Biochemist: What is the target, and where does the binder sit on it?

Structural biologist: It is the protein component of ribonuclease P from Eubacteriales, part of the enzyme that trims precursor tRNAs. The binder, a nanobody, sits on a patch of beta sheet bordered by helices and loops. All structures and binding outcomes here are predictions from modelled complexes, not measurements.

Biochemist: The target sequence is: MKRFPSMKSNEEFQHCYKKGKSYANAYFVMLIVENGLDYSRLGISCSKKVGNSVVRHGISRKLREIFRLHKEIKEGLDIVLVVRQKVAFASYSELEIAYLDLCSRHHILSNGEKF

The starting nanobody is: EVQLVESGGGLVQAGGSLRLFCAASGFTVSSYAMAWLRQAPGKRREWVADITKGGSTNYADSVKDRFTISRDNAKNTVSLQMNSLKPEDTAIYFCARALFDVPLDDDLLDVGFDYWGQGTQVTVSS

This is the structural model for those sequences.
């Protein structure tokens, strides 16, 4: 099993914040930049205002699973999700819908077609 | 270089009004989402209001219907009209430039802004 493709450093997050295209909904701000790799990576930014460490870890697990399971996402992207406070009370299904909404607005769903 | 300078603070009686101004230099205010934040003594900084590039405005529940954020592109300023002031509005008020052009909130305070001014004090007496 391959290691989860996550962003590694504060510098990579800051790059995405400053250079990335962004859209938001009630659950996330999603930022995207091209990364020059042949795969996409996920970064999760979750403030202590969202919840304690147990809550934030639970959110991260759900978001990594959602990212892993949606293979229709264009490759070669660094994707940052900035988690809004409403996420602490959201079901997995609500998070998945909100994630895919932003992917659609960013036009990064491939429907099996190559980019 | 980017600078934000707040003004218009002062002492005002409860129920009164005050207008804050934020003069921006080094960038065009209409090219960014802009916000007012505040910090009361002994408390964490909180989001008060924001205005997106497109002019949409958002407010914290505690100030909704009393405060109005606006932008003057000709003067390159952002302002905050504060009506029906309460003692709990006492704080240092900061003008901030946002990294994201989206409705802002307290959950974005840590990562959502790249420049702040020095702040202007607002004191509301009872």
């Amino acid at each position: 099993m391959k290691r989860f493709p996550s962003m590694k450093s504060n510098e990579e997050f800051q790059h995405c914040y400053k250079k990335g295209k962004s859209y938001a909904n009630a659950y996330f701000v999603m930022l995207i930049v091209e990364n020059g790799l042949d795969y996409s990576r996920l970064g999760i930014s979750c403030s202590k205002k969202v919840g304690n460490s147990v809550v934030r870890h639970g959110i991260s697990r759900k978001l990594r699973e959602i990212f892993r399971l949606h293979k229709e996402i264009k490759e070669g992207l660094d994707i940052v999700l900035v988690v809004r406070q409403k996420v602490a009370f959201a079901s997995y299904s609500e998070l998945e819908i909100a994630y895919l909404d932003l992917c659609s607005r960013h036009h990064i769903l491939s429907n099996g077609e190559k980019f | 270089e980017v600078q934000l300078v707040e003004s218009g603070g002062g002492l005002v009686q409860a129920g009164g009004s005050l207008r804050l101004f934020c003069a921006a230099s080094g960038f065009t205010v209409s090219s960014y989402a802009m916000a007012w934040l505040r910090q009361a003594p002994g408390k964490r900084r909180e989001w008060v209001a924001d205005i997106t590039k497109g002019g949409s405005t958002n407010y914290a529940d505690s100030v909704k219907d009393r405060f109005t954020i606006s932008r003057d592109n000709a003067k390159n300023t952002v302002s905050l009209q504060m009506n029906s002031l309460k003692p709990e509005d006492t704080a240092i008020y900061f003008c901030a430039r946002a990294l994201f052009d989206v409705p802002l909130d307290d959950d974005l305070l840590d990562v959502g802004f790249d420049y702040w001014g020095q702040g202007t004090q607002v004191t509301v007496s009872s």

Numbering each chain sequentially, rather than by an antibody scheme, which residues meet?

Structural biologist: The target's strands present S22, A24, V29, L31, S45, V82 and V83. Its helices supply Y17, K18, K49, V50 and Q85, and its loops S47 and R84. The binder reaches this site with its CDR3 loop. The starting design is our baseline, and any variant that improves on the baseline replaces it.

Biochemist: What does V111F do in CDR3?

Structural biologist: V111F is predicted to be tolerated, with no real gain, so the baseline stays. The valine rests against target Y17 and V82. Phenylalanine keeps both and also reaches target S45 and S47, but a ring against small polar side chains may add little.

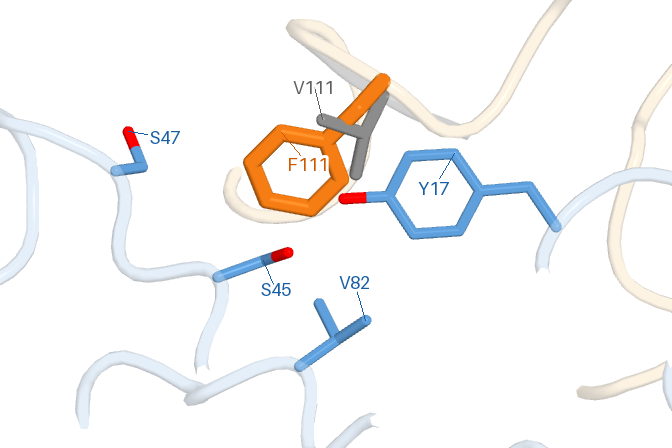
V111F, with the old side chain in gray, the new one in orange, and target Y17, S45, S47 and V82 in blue. These views use one predicted model apiece and draw its polar contacts as dashes; the text follows the consensus of the predictions, so the two can differ.

Biochemist: And D105N, in the same loop?

Structural biologist: With D105N the modelled interaction is about the same, and the swap is not kept. Aspartate and asparagine both only graze target R84, which suggests that the negative charge contributes little here.

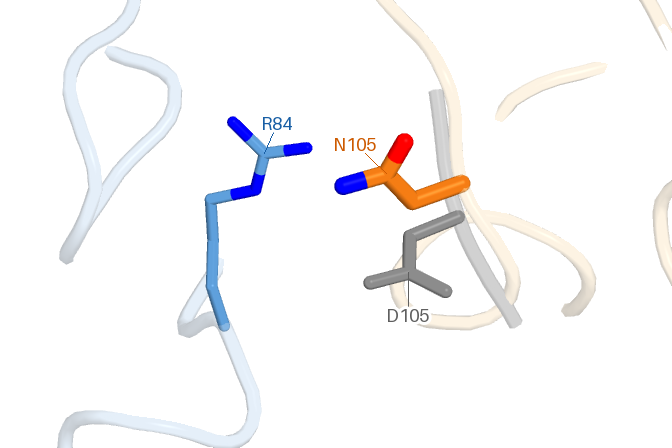
D105N beside target R84.

Biochemist: What about D101G, also in CDR3?

Structural biologist: D101G is predicted to be severely damaging. The aspartate only brushes target S22, yet the variant cannot be placed reliably on the target. Contacts don't explain this; perhaps glycine loosens a loop shape that aspartate supports.

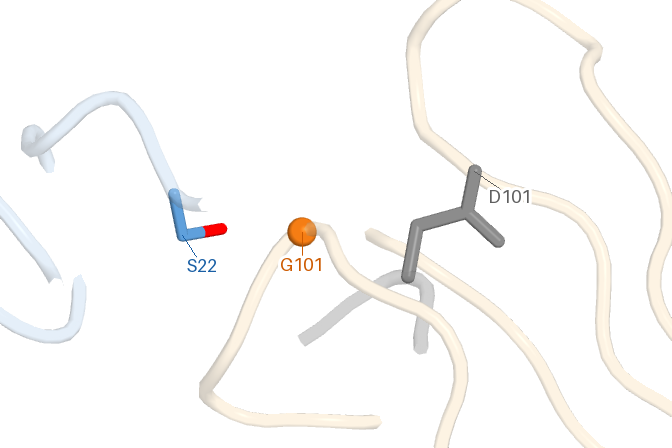
D101G beside target S22.

Biochemist: How does V111I fare?

Structural biologist: V111I is predicted to be tolerated, leaving the baseline unchanged. Isoleucine meets target Y17 and V82 just as valine does. Taken with the phenylalanine variant, this suggests room for larger hydrophobic side chains but no reward for them.

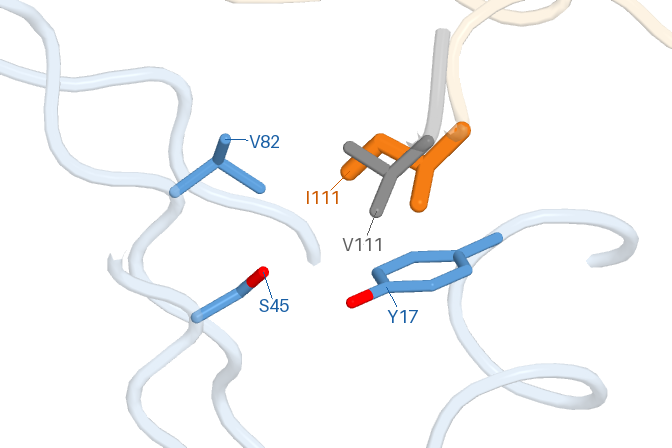
V111I with target Y17, S45 and V82.

Biochemist: What happens with the CDR3 pair V102W/D107N?

Structural biologist: The modelled interaction gets much weaker with V102W/D107N. In the baseline, V102 lies against target A24, while D107 nestles against target R84 and Q85, forming a salt bridge to the former and a hydrogen bond to the latter's backbone. The variant has no dependable pose. Asparagine lacks the charge for that bridge, and tryptophan may be too bulky, but the effects can't be separated.

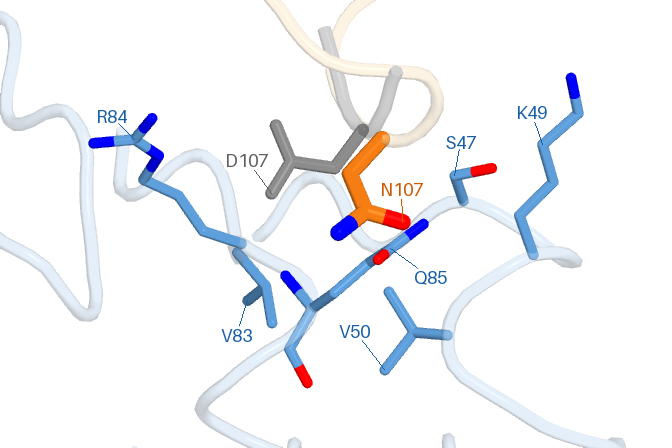
D107N with nearby target residues, including R84 and Q85.

Biochemist: And V102E by itself?

Structural biologist: V102E is predicted to be damaging. It puts a charge where valine meets the methyl group of target A24, and the binder's placement becomes uncertain. That small nonpolar surface probably offers glutamate little in return for shedding water.

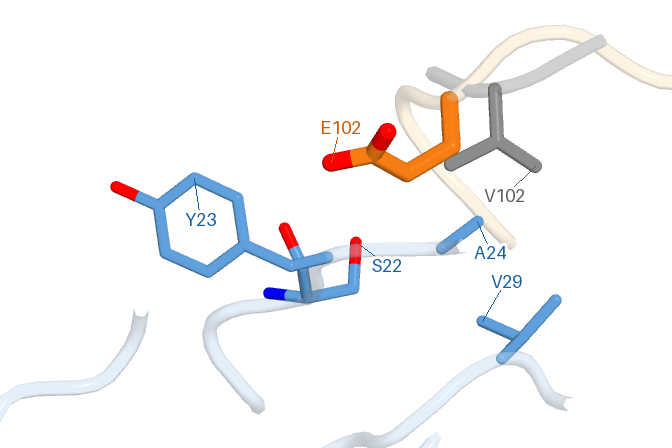
V102E with target S22, Y23, A24 and V29.

Biochemist: What about F100G/D106E, both in CDR3?

Structural biologist: F100G/D106E is predicted to be very damaging. The binder's F100 covers target Y17, V29 and L31, and its D106 leans on target K49. No trustworthy arrangement emerges for the variant. Stripping the ring from a hydrophobic patch is a plausible cause, though the longer acid at 106 may contribute.

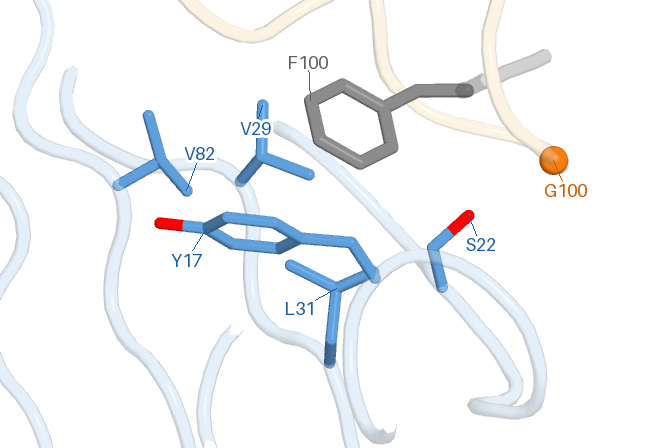
F100G, with the variant laid onto the baseline's pose, among target Y17, S22, V29, L31 and V82.

Biochemist: What does K53I/L104P do?

Structural biologist: K53I/L104P makes the modelled interaction weaker. The binder's K53, in CDR2, has no consistent target contact, and its L104, in CDR3, only skims target R84. The variant's pose is unresolved, so contacts offer little explanation. Proline might restrict the loop unfavorably, but neither swap is isolated.

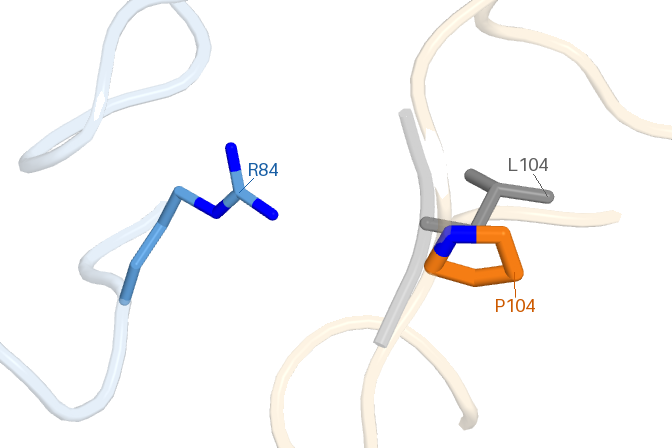
L104P beside target R84.

Biochemist: And F100V/L109D, within CDR3?

Structural biologist: F100V/L109D is predicted to be damaging. Valine is hydrophobic, but may be too short to span target Y17, V29 and L31 as phenylalanine does. The binder's L109 hardly reaches target K49, and with no reliable pose for the variant, I can't say what aspartate does there.

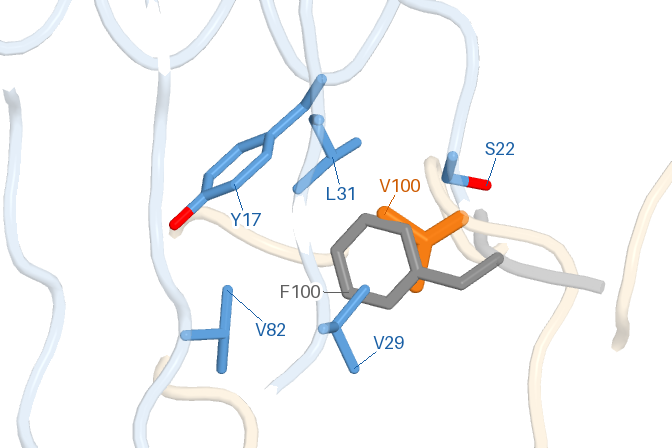
F100V with target Y17, S22, V29, L31 and V82.

Biochemist: How about F100Y/D107W?

Structural biologist: The modelled interaction gets far weaker with F100Y/D107W, and the binder finds no convincing placement. Tyrosine brings a hydroxyl toward the target's hydrophobic patch, while tryptophan replaces the acid paired with target R84. Losing that salt bridge could matter, but the paired swaps leave tyrosine's own effect unknown.

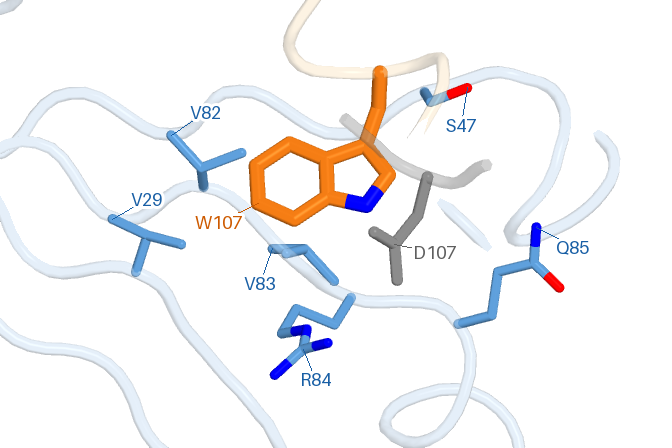
D107W with nearby target residues, including V82, R84 and Q85.

Biochemist: What comes of L104D/L108M?

Structural biologist: L104D/L108M is predicted to be strongly damaging. In the baseline's CDR3, L104 is at the fringe of target R84, whereas L108 sits on target V29 and V82. The variant's contacts can't be assigned with confidence. Branched leucine may fit those valines better than flexible methionine, or another acid may disturb an already acidic loop.

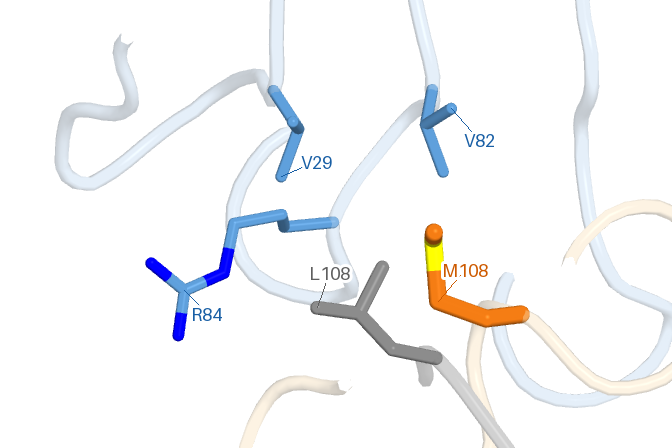
L108M with target V29, V82 and R84.

Biochemist: And F100W by itself?

Structural biologist: F100W is predicted to be advantageous, and this variant becomes the baseline. Tryptophan keeps phenylalanine's contacts with target Y17, V29 and L31, extends to target S22 and V82, and hydrogen bonds to the backbone of Y17. The larger indole probably suits this patch because it covers more nonpolar surface and carries an NH donor that phenylalanine lacks.

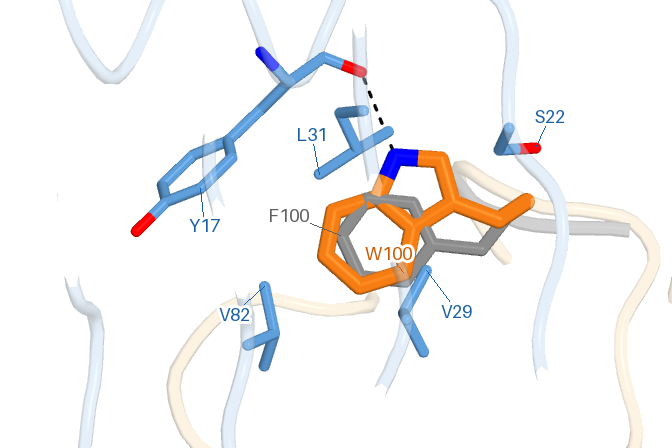
F100W with target Y17, S22, V29, L31 and V82.

Biochemist: What does T52S/L104F do on that background?

Structural biologist: The modelled interaction gets stronger with T52S/L104F, so both swaps join the baseline. Binder position 52, in CDR2, makes no lasting target contact as either residue, and phenylalanine at 104 only grazes target R84, as leucine does. The binder's framework R44 also comes near target K49, a like-charge pairing seen in the starting design too. These contacts don't explain the gain, and neither swap can take the credit alone.

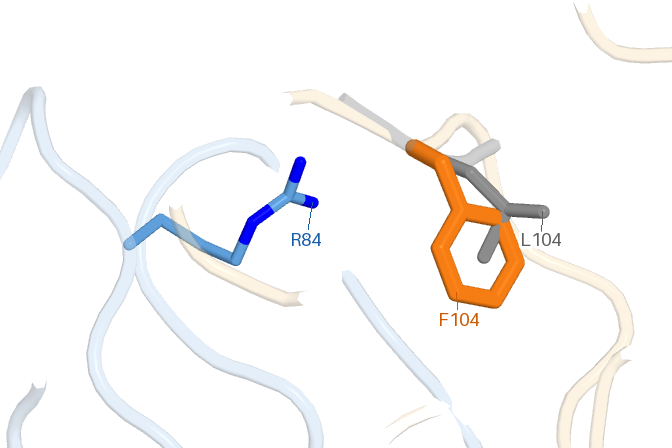
L104F beside target R84.

Biochemist: What about D106Y?

Structural biologist: D106Y is predicted to be severely damaging. Tyrosine retains the contact with target K49 and adds packing and a hydrogen bond to target Q85. Elsewhere, binder L99 meets target Y17, and binder D105 forms a salt bridge with target R84. However, R84 loses its bridge to binder D107 and its packing with binder L108. The new contacts apparently fail to make up for that rearrangement, and removing an acid beside K49 may also cost something.

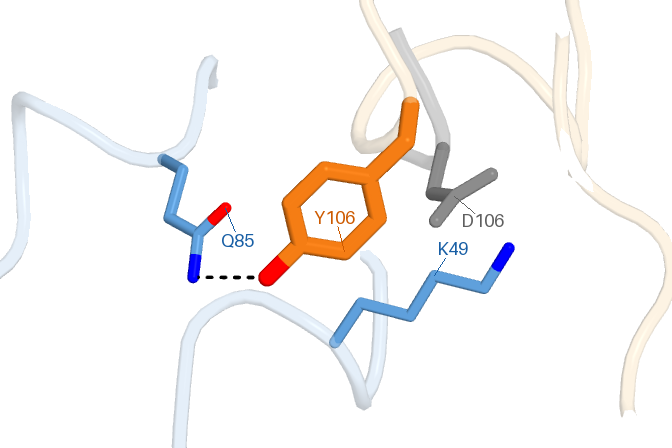
D106Y with target K49 and Q85.

Biochemist: And D105G?

Structural biologist: D105G is predicted to be advantageous and is carried into the baseline. The aspartate only brushes target R84 and Q85, and glycine just skims R84. The gains appear elsewhere: binder F104 makes a backbone hydrogen bond to target R84, and binder L99 settles against target Y17. Since asparagine at 105 makes no difference in the earlier background, glycine's backbone freedom seems a likelier reason than charge removal.

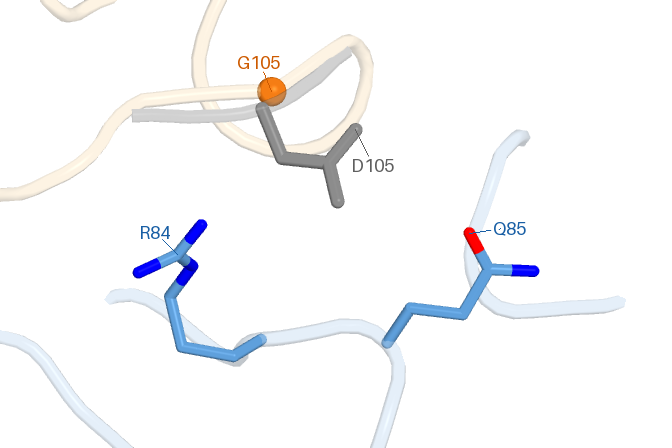
D105G with target R84 and Q85.

Biochemist: What happens with D107G/L108R?

Structural biologist: D107G/L108R makes the modelled interaction much weaker. Glycine gives up aspartate's hold on target R84 and Q85. Where leucine touches target V29, V82 and R84, arginine keeps V82, reaches target S45 and S47, and hydrogen bonds to S45. The pose shifts: binder F104 loses its backbone bond, and binder D106 leaves target K49 for a salt bridge with R84. Again, a substitute bridge seems insufficient, though either swap could drive the loss.

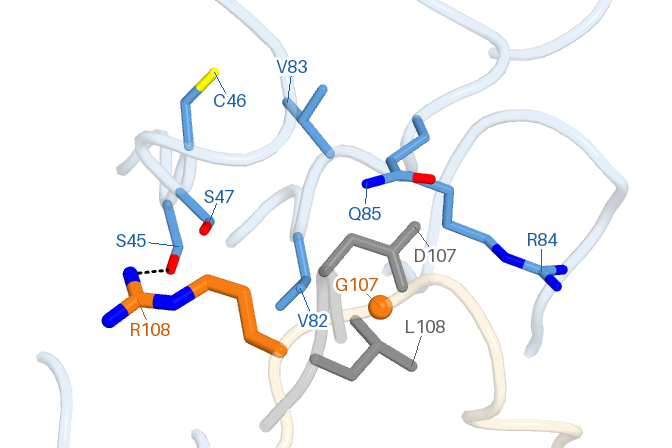
D107G/L108R with nearby target residues, including S45, S47, V82, R84 and Q85.

Biochemist: How does the CDR3 pair L99R/D106E fare?

Structural biologist: L99R/D106E is predicted to be damaging, so the baseline stands. Leucine touches target Y17 and K18, while arginine keeps only Y17, perhaps repelled by the lysine. Glutamate still lies against target K49. The binder also loses W100's hydrogen bond to target Y17, V102's contact with target A24, and F104's backbone bond to target R84. One or both swaps may unsettle the whole loop.

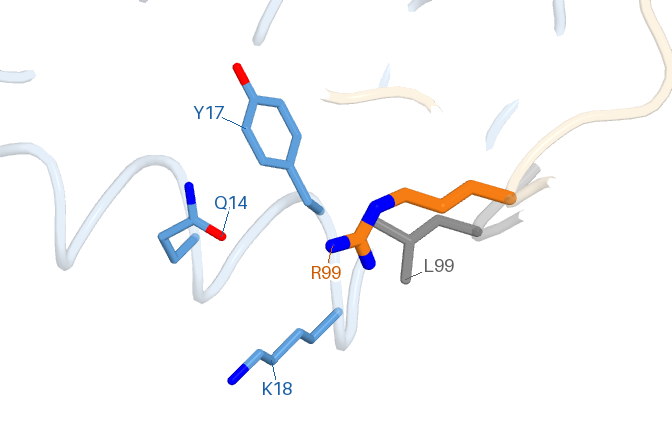
L99R with target Q14, Y17 and K18.

Biochemist: Which design comes out best overall?

Structural biologist: The one carrying T52S/F100W/L104F/D105G. Its modelled interaction is much stronger than the starting design's, and its interface is predicted with confidence. Its sequence is: EVQLVESGGGLVQAGGSLRLFCAASGFTVSSYAMAWLRQAPGKRREWVADISKGGSTNYADSVKDRFTISRDNAKNTVSLQMNSLKPEDTAIYFCARALWDVPFGDDLLDVGFDYWGQGTQVTVSS

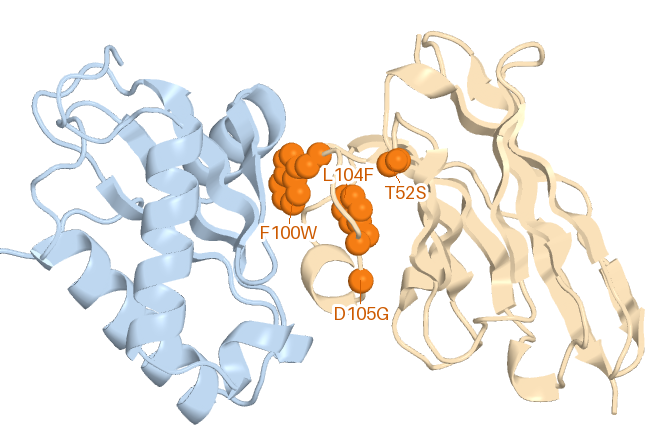
The whole final complex, with the target in pale blue, the binder in pale orange, and the side chains that differ from the start as orange spheres.

Biochemist: So what does this target want from a binder?

Structural biologist: The predictions favor a CDR3 that covers the target's hydrophobic patch while holding its R84. Tryptophan is preferred at binder position 100, spanning target Y17, V29, L31 and V82 and bonding to the backbone of Y17. Nonpolar binder residues surround it: L99, a compact V102, L108, and position 111, where valine, isoleucine and phenylalanine serve about equally.

At the target's basic edge, the predictions favor aspartate at binder position 107, facing target R84 and Q85, and at 106, beside target K49. The backbone of binder P103 and F104 also bonds to R84, with glycine at 105 apparently helping the loop fit.

They disfavor glycine at binder position 101, glutamate at 102 and tyrosine at 106. Shrinking 100, replacing D107 or L108, and putting arginine at 99 also look risky, although that evidence comes only from paired swaps. In these models, extra contacts seem worthwhile only if the existing hold on the hydrophobic patch and target R84 survives.